Scientist: The target is a putative restriction endonuclease domain-containing protein, and the binder is a 64-residue minibinder.

Target sequence: MTTHNIAAAPSVTLEEYAALPKHPRHELVKGVLVELMVASEEHEHTGSLVNWRLSEHVFPNRLGRVYTSNRGYVTGPDSPVTSRMPDISFVSTERLARSDLAGMLYDGAPDLAVEILSDSNTPAEIAQKIEEYINAGSRAVWVIDIDARTLTVHAAGASPLVLTDADAVGGGDYLPGFACAVADMLPETG

Starting binder: SKEEAVRQFAANLDAYVAFSDARLRKHLSRLSPERLDALEQAVRESDLPPADKERLLRVIEEAR

Backbone model:
Amino acid sequence: MTTHNIAAAPSVTLEEYAALPKHPRHELVKGVLVELMVASEEHEHTGSLVNWRLSEHVFPNRLGRVYTSNRGYVTGPDSPVTSRMPDISFVSTERLARSDLAGMLYDGAPDLAVEILSDSNTPAEIAQKIEEYINAGSRAVWVIDIDARTLTVHAAGASPLVLTDADAVGGGDYLPGFACAVADMLPETG
Amino acid sequence: SKEEAVRQFAANLDAYVAFSDARLRKHLSRLSPERLDALEQAVRESDLPPADKERLLRVIEEAR
Repeated sequence: MTTHNIAAAPSVTLEEYAALPKHPRHELVKGVLVELMVASEEHEHTGSLVNWRLSEHVFPNRLGRVYTSNRGYVTGPDSPVTSRMPDISFVSTERLARSDLAGMLYDGAPDLAVEILSDSNTPAEIAQKIEEYINAGSRAVWVIDIDARTLTVHAAGASPLVLTDADAVGGGDYLPGFACAVADMLPETG
Repeated sequence: SKEEAVRQFAANLDAYVAFSDARLRKHLSRLSPERLDALEQAVRESDLPPADKERLLRVIEEAR
């Protein structure tokens, strides 16, 4: 008995993803390549501010490493594979002991993932990323909305904590000793 | 089904809280009346703080 199968696009494997040219940049979402959009000037500037404030605390205290948007994390290693590229991330010294897949990919989640919202993001997309990071072991996910001038902290088992540019964000257990005015990680007004 | 839509929205409400009203209005303007009703129900039934519920319900009503 012969069945006639409908051809389906195969899921992209982790090995295939790791072998792709570095540009254009993609995430891998349940085996499907998703091209990353070019960031706006304001998005890039905000990323630089976040990187600066994290790095000026992390590096002198030898807490780990801070990465920008080209660091990939295999948050869903079972087929169909998911790998994400957060805007900014922090990986503790403890987690850095893990092996990287293909040099640019981390096998697991960062201690902290930072997502800076763009006009193309939807709440469902961001919810999925938060869930993926936390389930893969992130201690916190920060979501920054430049327009609202907010930083929202997401962590397992906790309600989201919305912080405005009048507030400071602390590092909890994942960034010992860290505290920063939210306003210092947002573009200046005026 | 409506029940499935309510469950999907309920799972996403924490992310909704992170979005500005302007970003929410853009997203909500693309939803059918039935999906807006499901989102409203998810918000009303949620454990979100009262201020967050009031804000989201206002933005939903404005999108109708």

Where do they meet?

Colleague: The target offers a largely nonpolar patch around Leu117, Pro123, Ile126 and Ala127, bordered by strands and the acidic Asp119, Asp145 and Asp147. All structures and outcomes here are computed predictions, untested by experiment.

Scientist: Call the best design so far the incumbent. Is the mutant with isoleucine in place of Val17, histidine in place of Arg23 and glutamine in place of Leu24 a gain or a loss for binding?

Colleague: A large predicted loss. The binder's Val17 and Leu24 only graze the target, but its Arg23 forms salt bridges with all three aspartates, hydrogen-bonds to the Ser118 backbone and rests against Leu117. The mutant has no reliable pose. Shorter, mostly neutral histidine probably cannot sustain that network, though the replacements aren't separated.

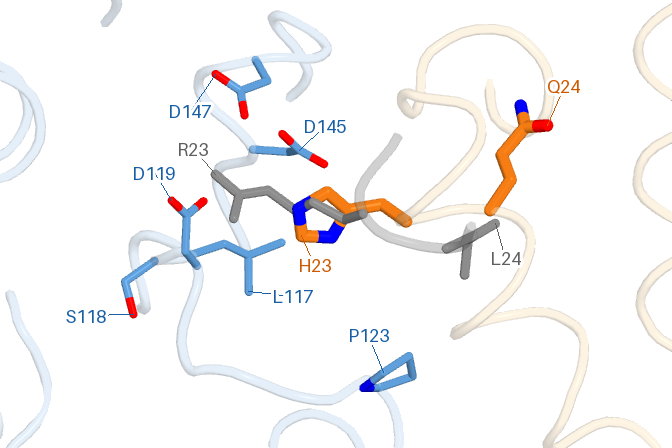
Histidine in place of Arg23 and glutamine in place of Leu24, old side chains gray and new ones orange, with target residues including Asp119, Pro123, Asp145 and Asp147 in blue. These views use one predicted model apiece and draw its polar contacts as dashes; a bond that most other predictions lack is treated as absent in the text.

Scientist: True or false: glutamine in place of Phe19 would outperform the incumbent.

Colleague: False, it is predicted to underperform badly. From a binder loop, Phe19 nestles against the target's Leu117, Asn121, Thr122, Pro123 and Ile126. With glutamine, no convincing complex emerges, suggesting that a flexible, polar amide cannot stand in for the broad hydrophobic ring.

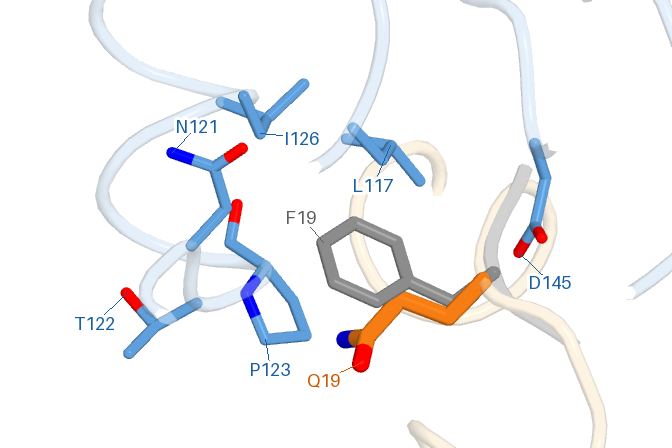
Glutamine in place of Phe19, overlaid on the earlier pose beside target Leu117, Pro123 and Ile126.

Scientist: Where does glutamine in place of Asn12 stand relative to the incumbent?

Colleague: Far ahead in predicted binding, so it becomes the incumbent. Asn12, in the binder's first helix, contacts only Ala127 on the target helix, while glutamine reaches Ala124 too. The extra methylene plausibly lets the same amide chemistry cover both small alanines.

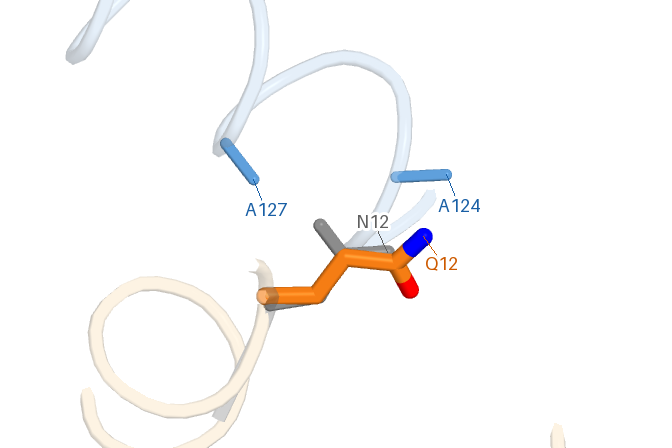
Glutamine in place of Asn12, with target Ala124 and Ala127.

Scientist: Are valine in place of Asp14, leucine in place of Val17 and asparagine in place of Phe19 expected to increase affinity?

Colleague: No; a large decrease is expected. The incumbent's Asp14 and Val17 both lean on target Pro160, and the mutant cannot be placed with confidence. Losing the Phe19 ring to another amide is the likeliest cause, although the other replacements may contribute.

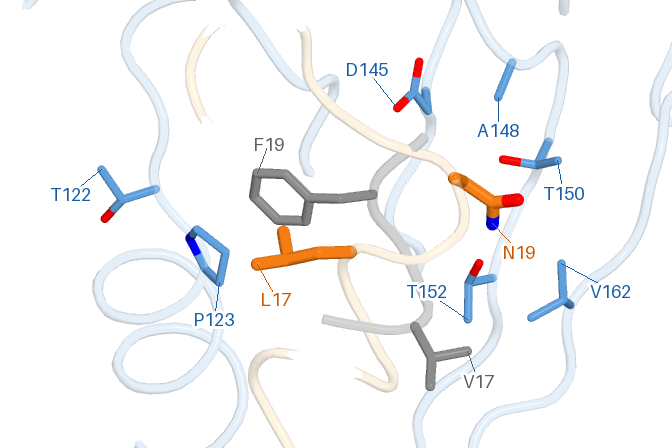
Asparagine in place of Phe19 and leucine in place of Val17, overlaid on the earlier pose near target Pro123, Asp145 and Val162.

Scientist: With tyrosine in place of Phe19, does the binder bind more or less avidly?

Colleague: Much less avidly, as modelled. Tyrosine keeps the ring's contacts and adds hydrogen bonds to the target backbone at Asn121 and Thr122, while binder Arg23 stops packing against Asp145. Those contacts hardly explain so large a drop. Perhaps the hydroxyl is costly to strip of water and accommodate here.

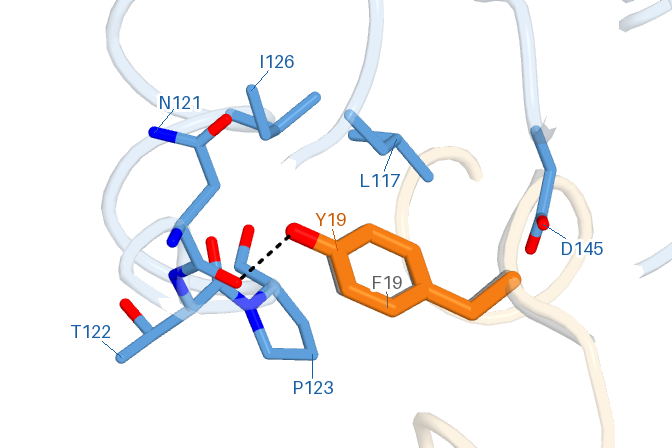
Tyrosine in place of Phe19, with target Asn121, Thr122, Pro123 and Asp145.

Scientist: Comment on whether proline in place of Asp14, glutamine in place of Glu45 and histidine in place of Asp52 favour or disfavour binding.

Colleague: They favour it in the prediction, and all three join Gln12 in the incumbent. In the binder's fourth helix, His52 gains a contact with target Val162, where aspartate had no lasting partner. Pro14 only brushes His154 and Pro160, whereas Asp14 sat against Pro160. Position 45, in the third helix, makes no stable contact either way. The new packing could help, as could shedding three negative charges when the site is acidic, but no single replacement can take the credit.

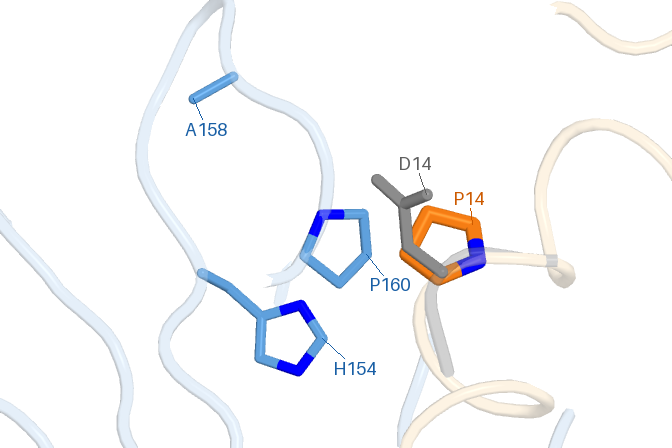
Proline in place of Asp14, with target His154, Ala158 and Pro160.

Scientist: Is leucine in place of Phe19 a gain or a loss?

Colleague: A large computed loss. Leucine retains the target's Leu117 and Pro123 but gives up Asn121, Thr122 and Ile126, and binder Arg23 loses its salt bridge to Asp119. Hydrophobicity alone seems insufficient: the ring's size and flat shape may both fill the patch and help position the arginine.

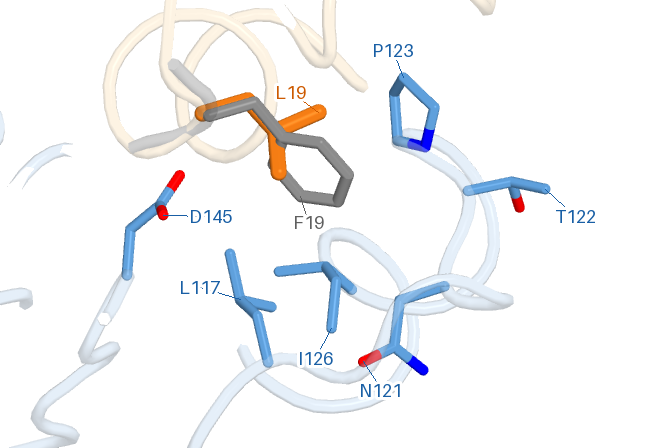
Leucine in place of Phe19, with target Leu117, Pro123 and Ile126.

Scientist: True or false: arginine in place of Phe19, threonine in place of Arg23 and glutamate in place of Pro49 would together outperform the incumbent.

Colleague: False, predicted binding falls far short. No dependable pose remains. Pro49, in a binder loop, has no persistent target contact to lose, so suspicion falls on removing both the ring and the Arg23 salt bridges. An arginine at 19 does not rescue this combination.

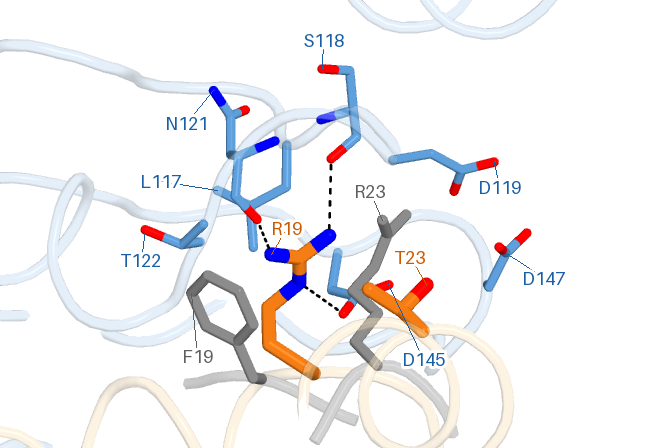
Arginine in place of Phe19 and threonine in place of Arg23, with target Leu117, Asp119, Asp145 and Asp147.

Scientist: Where does the mutant with arginine in place of Glu3, asparagine in place of Gln12 and asparagine in place of Ala18 stand?

Colleague: Far behind the incumbent in predicted binding. Its placement is uncertain. Of these first-helix residues, Glu3 has no steady partner, Gln12 spans target Ala124 and Ala127, and Ala18 fits against the strand residues Val143 and Thr152. Undoing the gain at 12 probably hurts, and a larger, polar group at 18 may add to the damage.

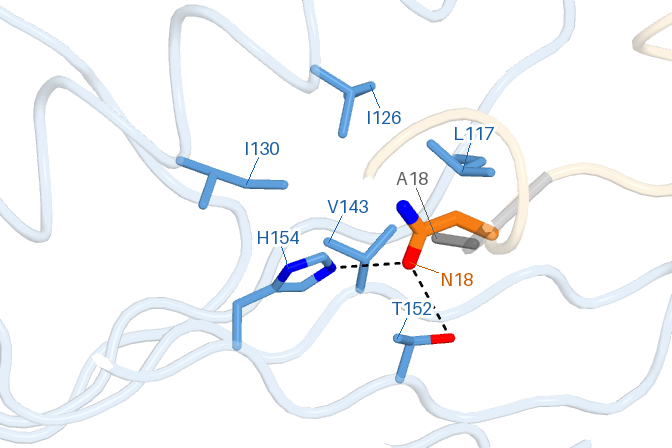
Asparagine in place of Ala18, with target Ile126, Val143 and Thr152.

Scientist: Are phenylalanine in place of Tyr16, arginine in place of Ser20 and asparagine in place of His52 expected to increase affinity?

Colleague: No; a steep decrease is expected. Phe16 still meets target Pro123. In the binder loop, Arg20 keeps the backbone hydrogen bond to Asp145 and gains a salt bridge with Asp147, but serine's additional hydrogen bond to Asp145 disappears. Asn52 lets go of Val162, and binder Arg23 loses its packing against Leu117 and Asp145. A second arginine may crowd the first, though the blame could be shared.

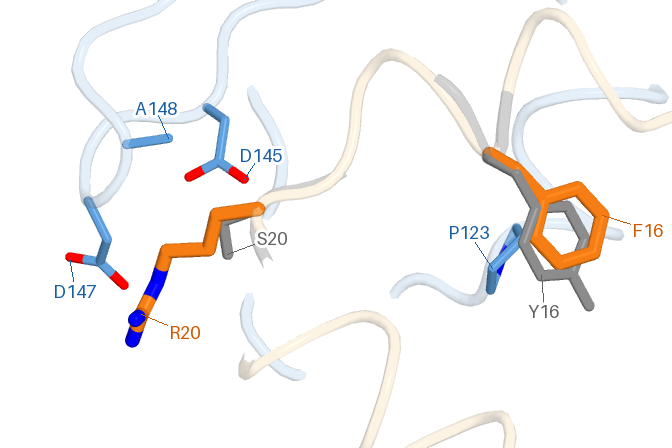
Arginine in place of Ser20 and phenylalanine in place of Tyr16, with target Pro123, Asp145, Asp147 and Ala148.

Scientist: With glycine in place of Ala15, is binding more or less avid?

Colleague: Less avid, by prediction. The alanine methyl tucks against the target's Pro123, Ile126 and Ala127, which glycine merely skims. Binder Gln12 also loses Ala127, and Ala18 loses Thr152. Glycine probably leaves a gap and may loosen the first helix.

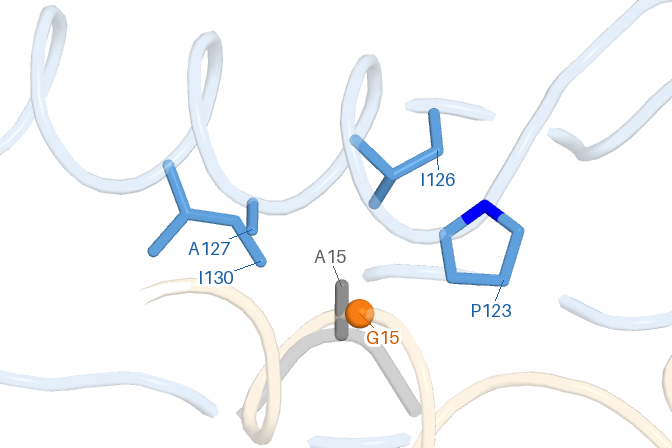
Glycine in place of Ala15, with target Pro123, Ile126 and Ala127.

Scientist: Do leucine in place of Gln12, arginine in place of Ser20 and leucine in place of Arg23 favour or disfavour binding?

Colleague: They are predicted to disfavour it strongly. There is no trustworthy pose to inspect. Leucine cannot form Arg23's salt bridges, and Arg20 apparently fails to compensate. Gln12's fit against the target alanines and Ser20's bonding to Asp145 are also at stake, so the cause isn't isolated.

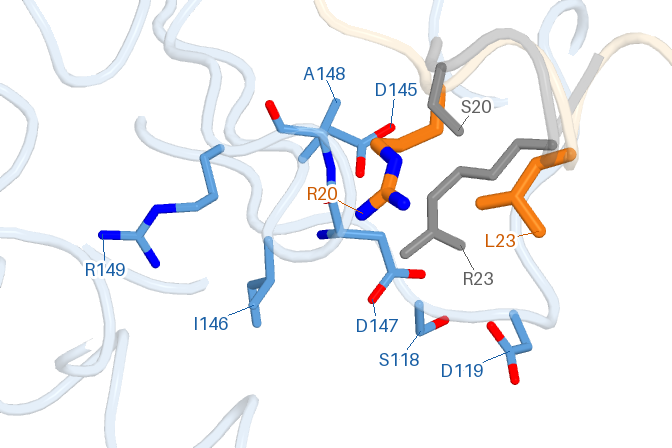
Leucine in place of Arg23 and arginine in place of Ser20, overlaid on the earlier pose near target Asp119, Asp145 and Asp147.

Scientist: Is isoleucine in place of Leu24 a gain or a loss?

Colleague: Neither; the prediction is about a wash, and Leu24 stays. This second-helix leucine only grazes target Pro123, and isoleucine makes no lasting contact. A similar hydrophobic side chain at the rim presumably changes little.

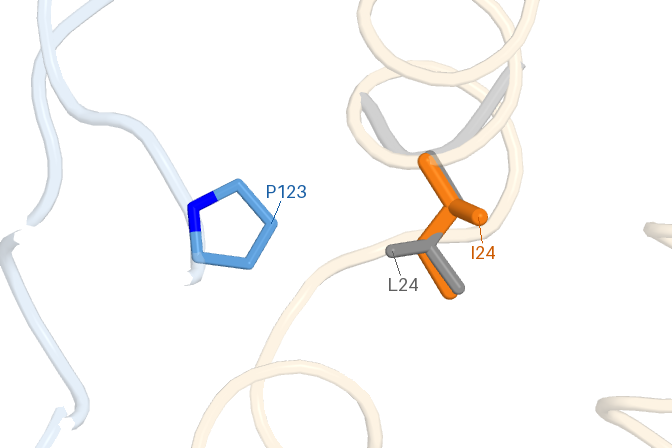
Isoleucine in place of Leu24, with target Pro123.

Scientist: True or false: valine in place of Ala11, methionine in place of Phe19 and glutamine in place of Arg23 would outperform the incumbent.

Colleague: False, the mutant is expected to underperform. It also docks differently. Position 11 moves from the edge of target Ala127 to Leu161, Met19 lies against Ala168, Cys180 and Ala181, and Gln23 hydrogen-bonds to the Ala179 backbone. Without the ring and the arginine the binder seems to abandon its site, so these contacts don't show that the replacements suit the original one.

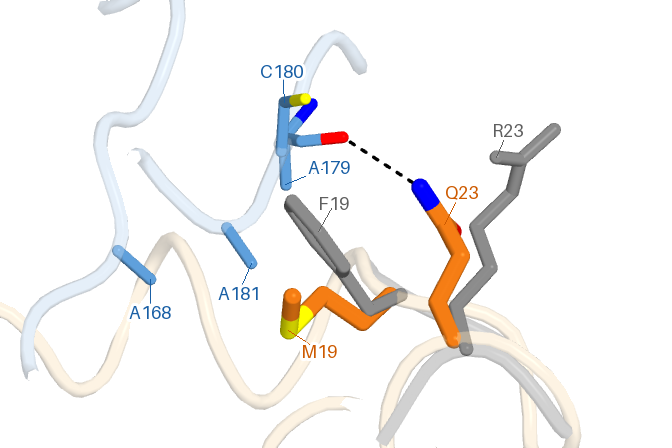
Methionine in place of Phe19 and glutamine in place of Arg23, with the old binder overlaid on the new pose beside target Ala168, Ala179, Cys180 and Ala181.

Scientist: Where do serine in place of Ala15, asparagine in place of Arg23 and glutamine in place of Leu24 leave the binder?

Colleague: Far behind the incumbent, as computed. No well-defined complex results. Serine would bring a hydroxyl to the nonpolar target surface around Ile126, and asparagine lacks the reach and charge to bridge the aspartates. Either could matter, probably more than the peripheral change at 24.

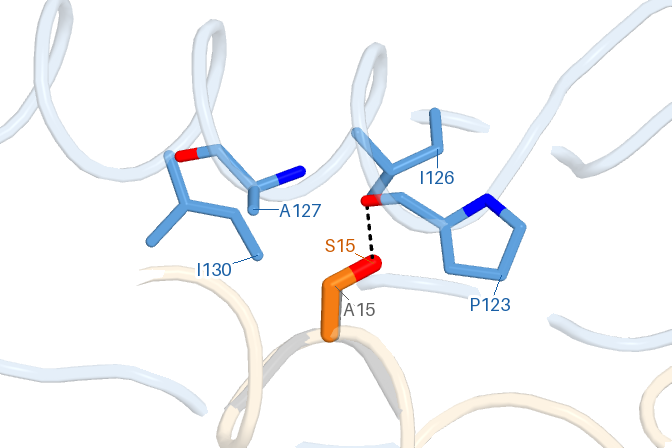
Serine in place of Ala15, with target Pro123, Ile126 and Ala127.

Scientist: Is histidine in place of Pro14 expected to increase affinity?

Colleague: No; essentially no change is expected, and Pro14 stays. Histidine settles against the target's Ala127, Ile130, His154 and Pro160, whereas proline just brushes the last two. The contacts don't explain why the broader footprint earns nothing.

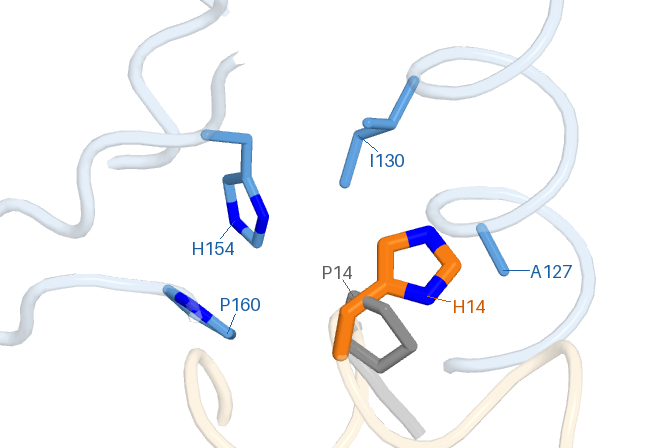
Histidine in place of Pro14, with target Ala127, Ile130, His154 and Pro160.

Scientist: Which design is best overall?

Colleague: The one with glutamine in place of Asn12, proline in place of Asp14, glutamine in place of Glu45 and histidine in place of Asp52. It is predicted to bind far better than the start, with a confidently modelled interface.

Final sequence: SKEEAVRQFAAQLPAYVAFSDARLRKHLSRLSPERLDALEQAVRQSDLPPAHKERLLRVIEEAR

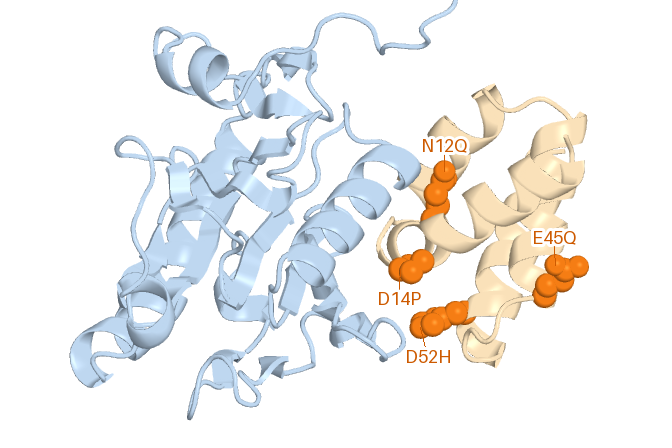
The whole final complex, target pale blue and binder pale orange, with side chains that differ from the start as orange spheres.

Scientist: What does this target want from a binder?

Colleague: The predictions favour phenylalanine at binder position 19, against the target's Leu117, Pro123 and Ile126; even tyrosine and leucine fare far worse. They favour arginine at 23 among the aspartates, though it is only ever replaced alongside other residues. Along the target helix, they prefer glutamine's reach at 12 and alanine's methyl at 15.

With less certainty, they support a small Ala18 against the strands, a hydrogen-bonding Ser20 beside Asp145, and His52 on Val162. The binder's Tyr16 and His27 complete the packing around Pro123, while positions 14 and 24 allow some latitude. They argue against glycine at 15, neutral side chains at 23, and chasing extra contacts at the expense of the fit of Phe19 and Arg23.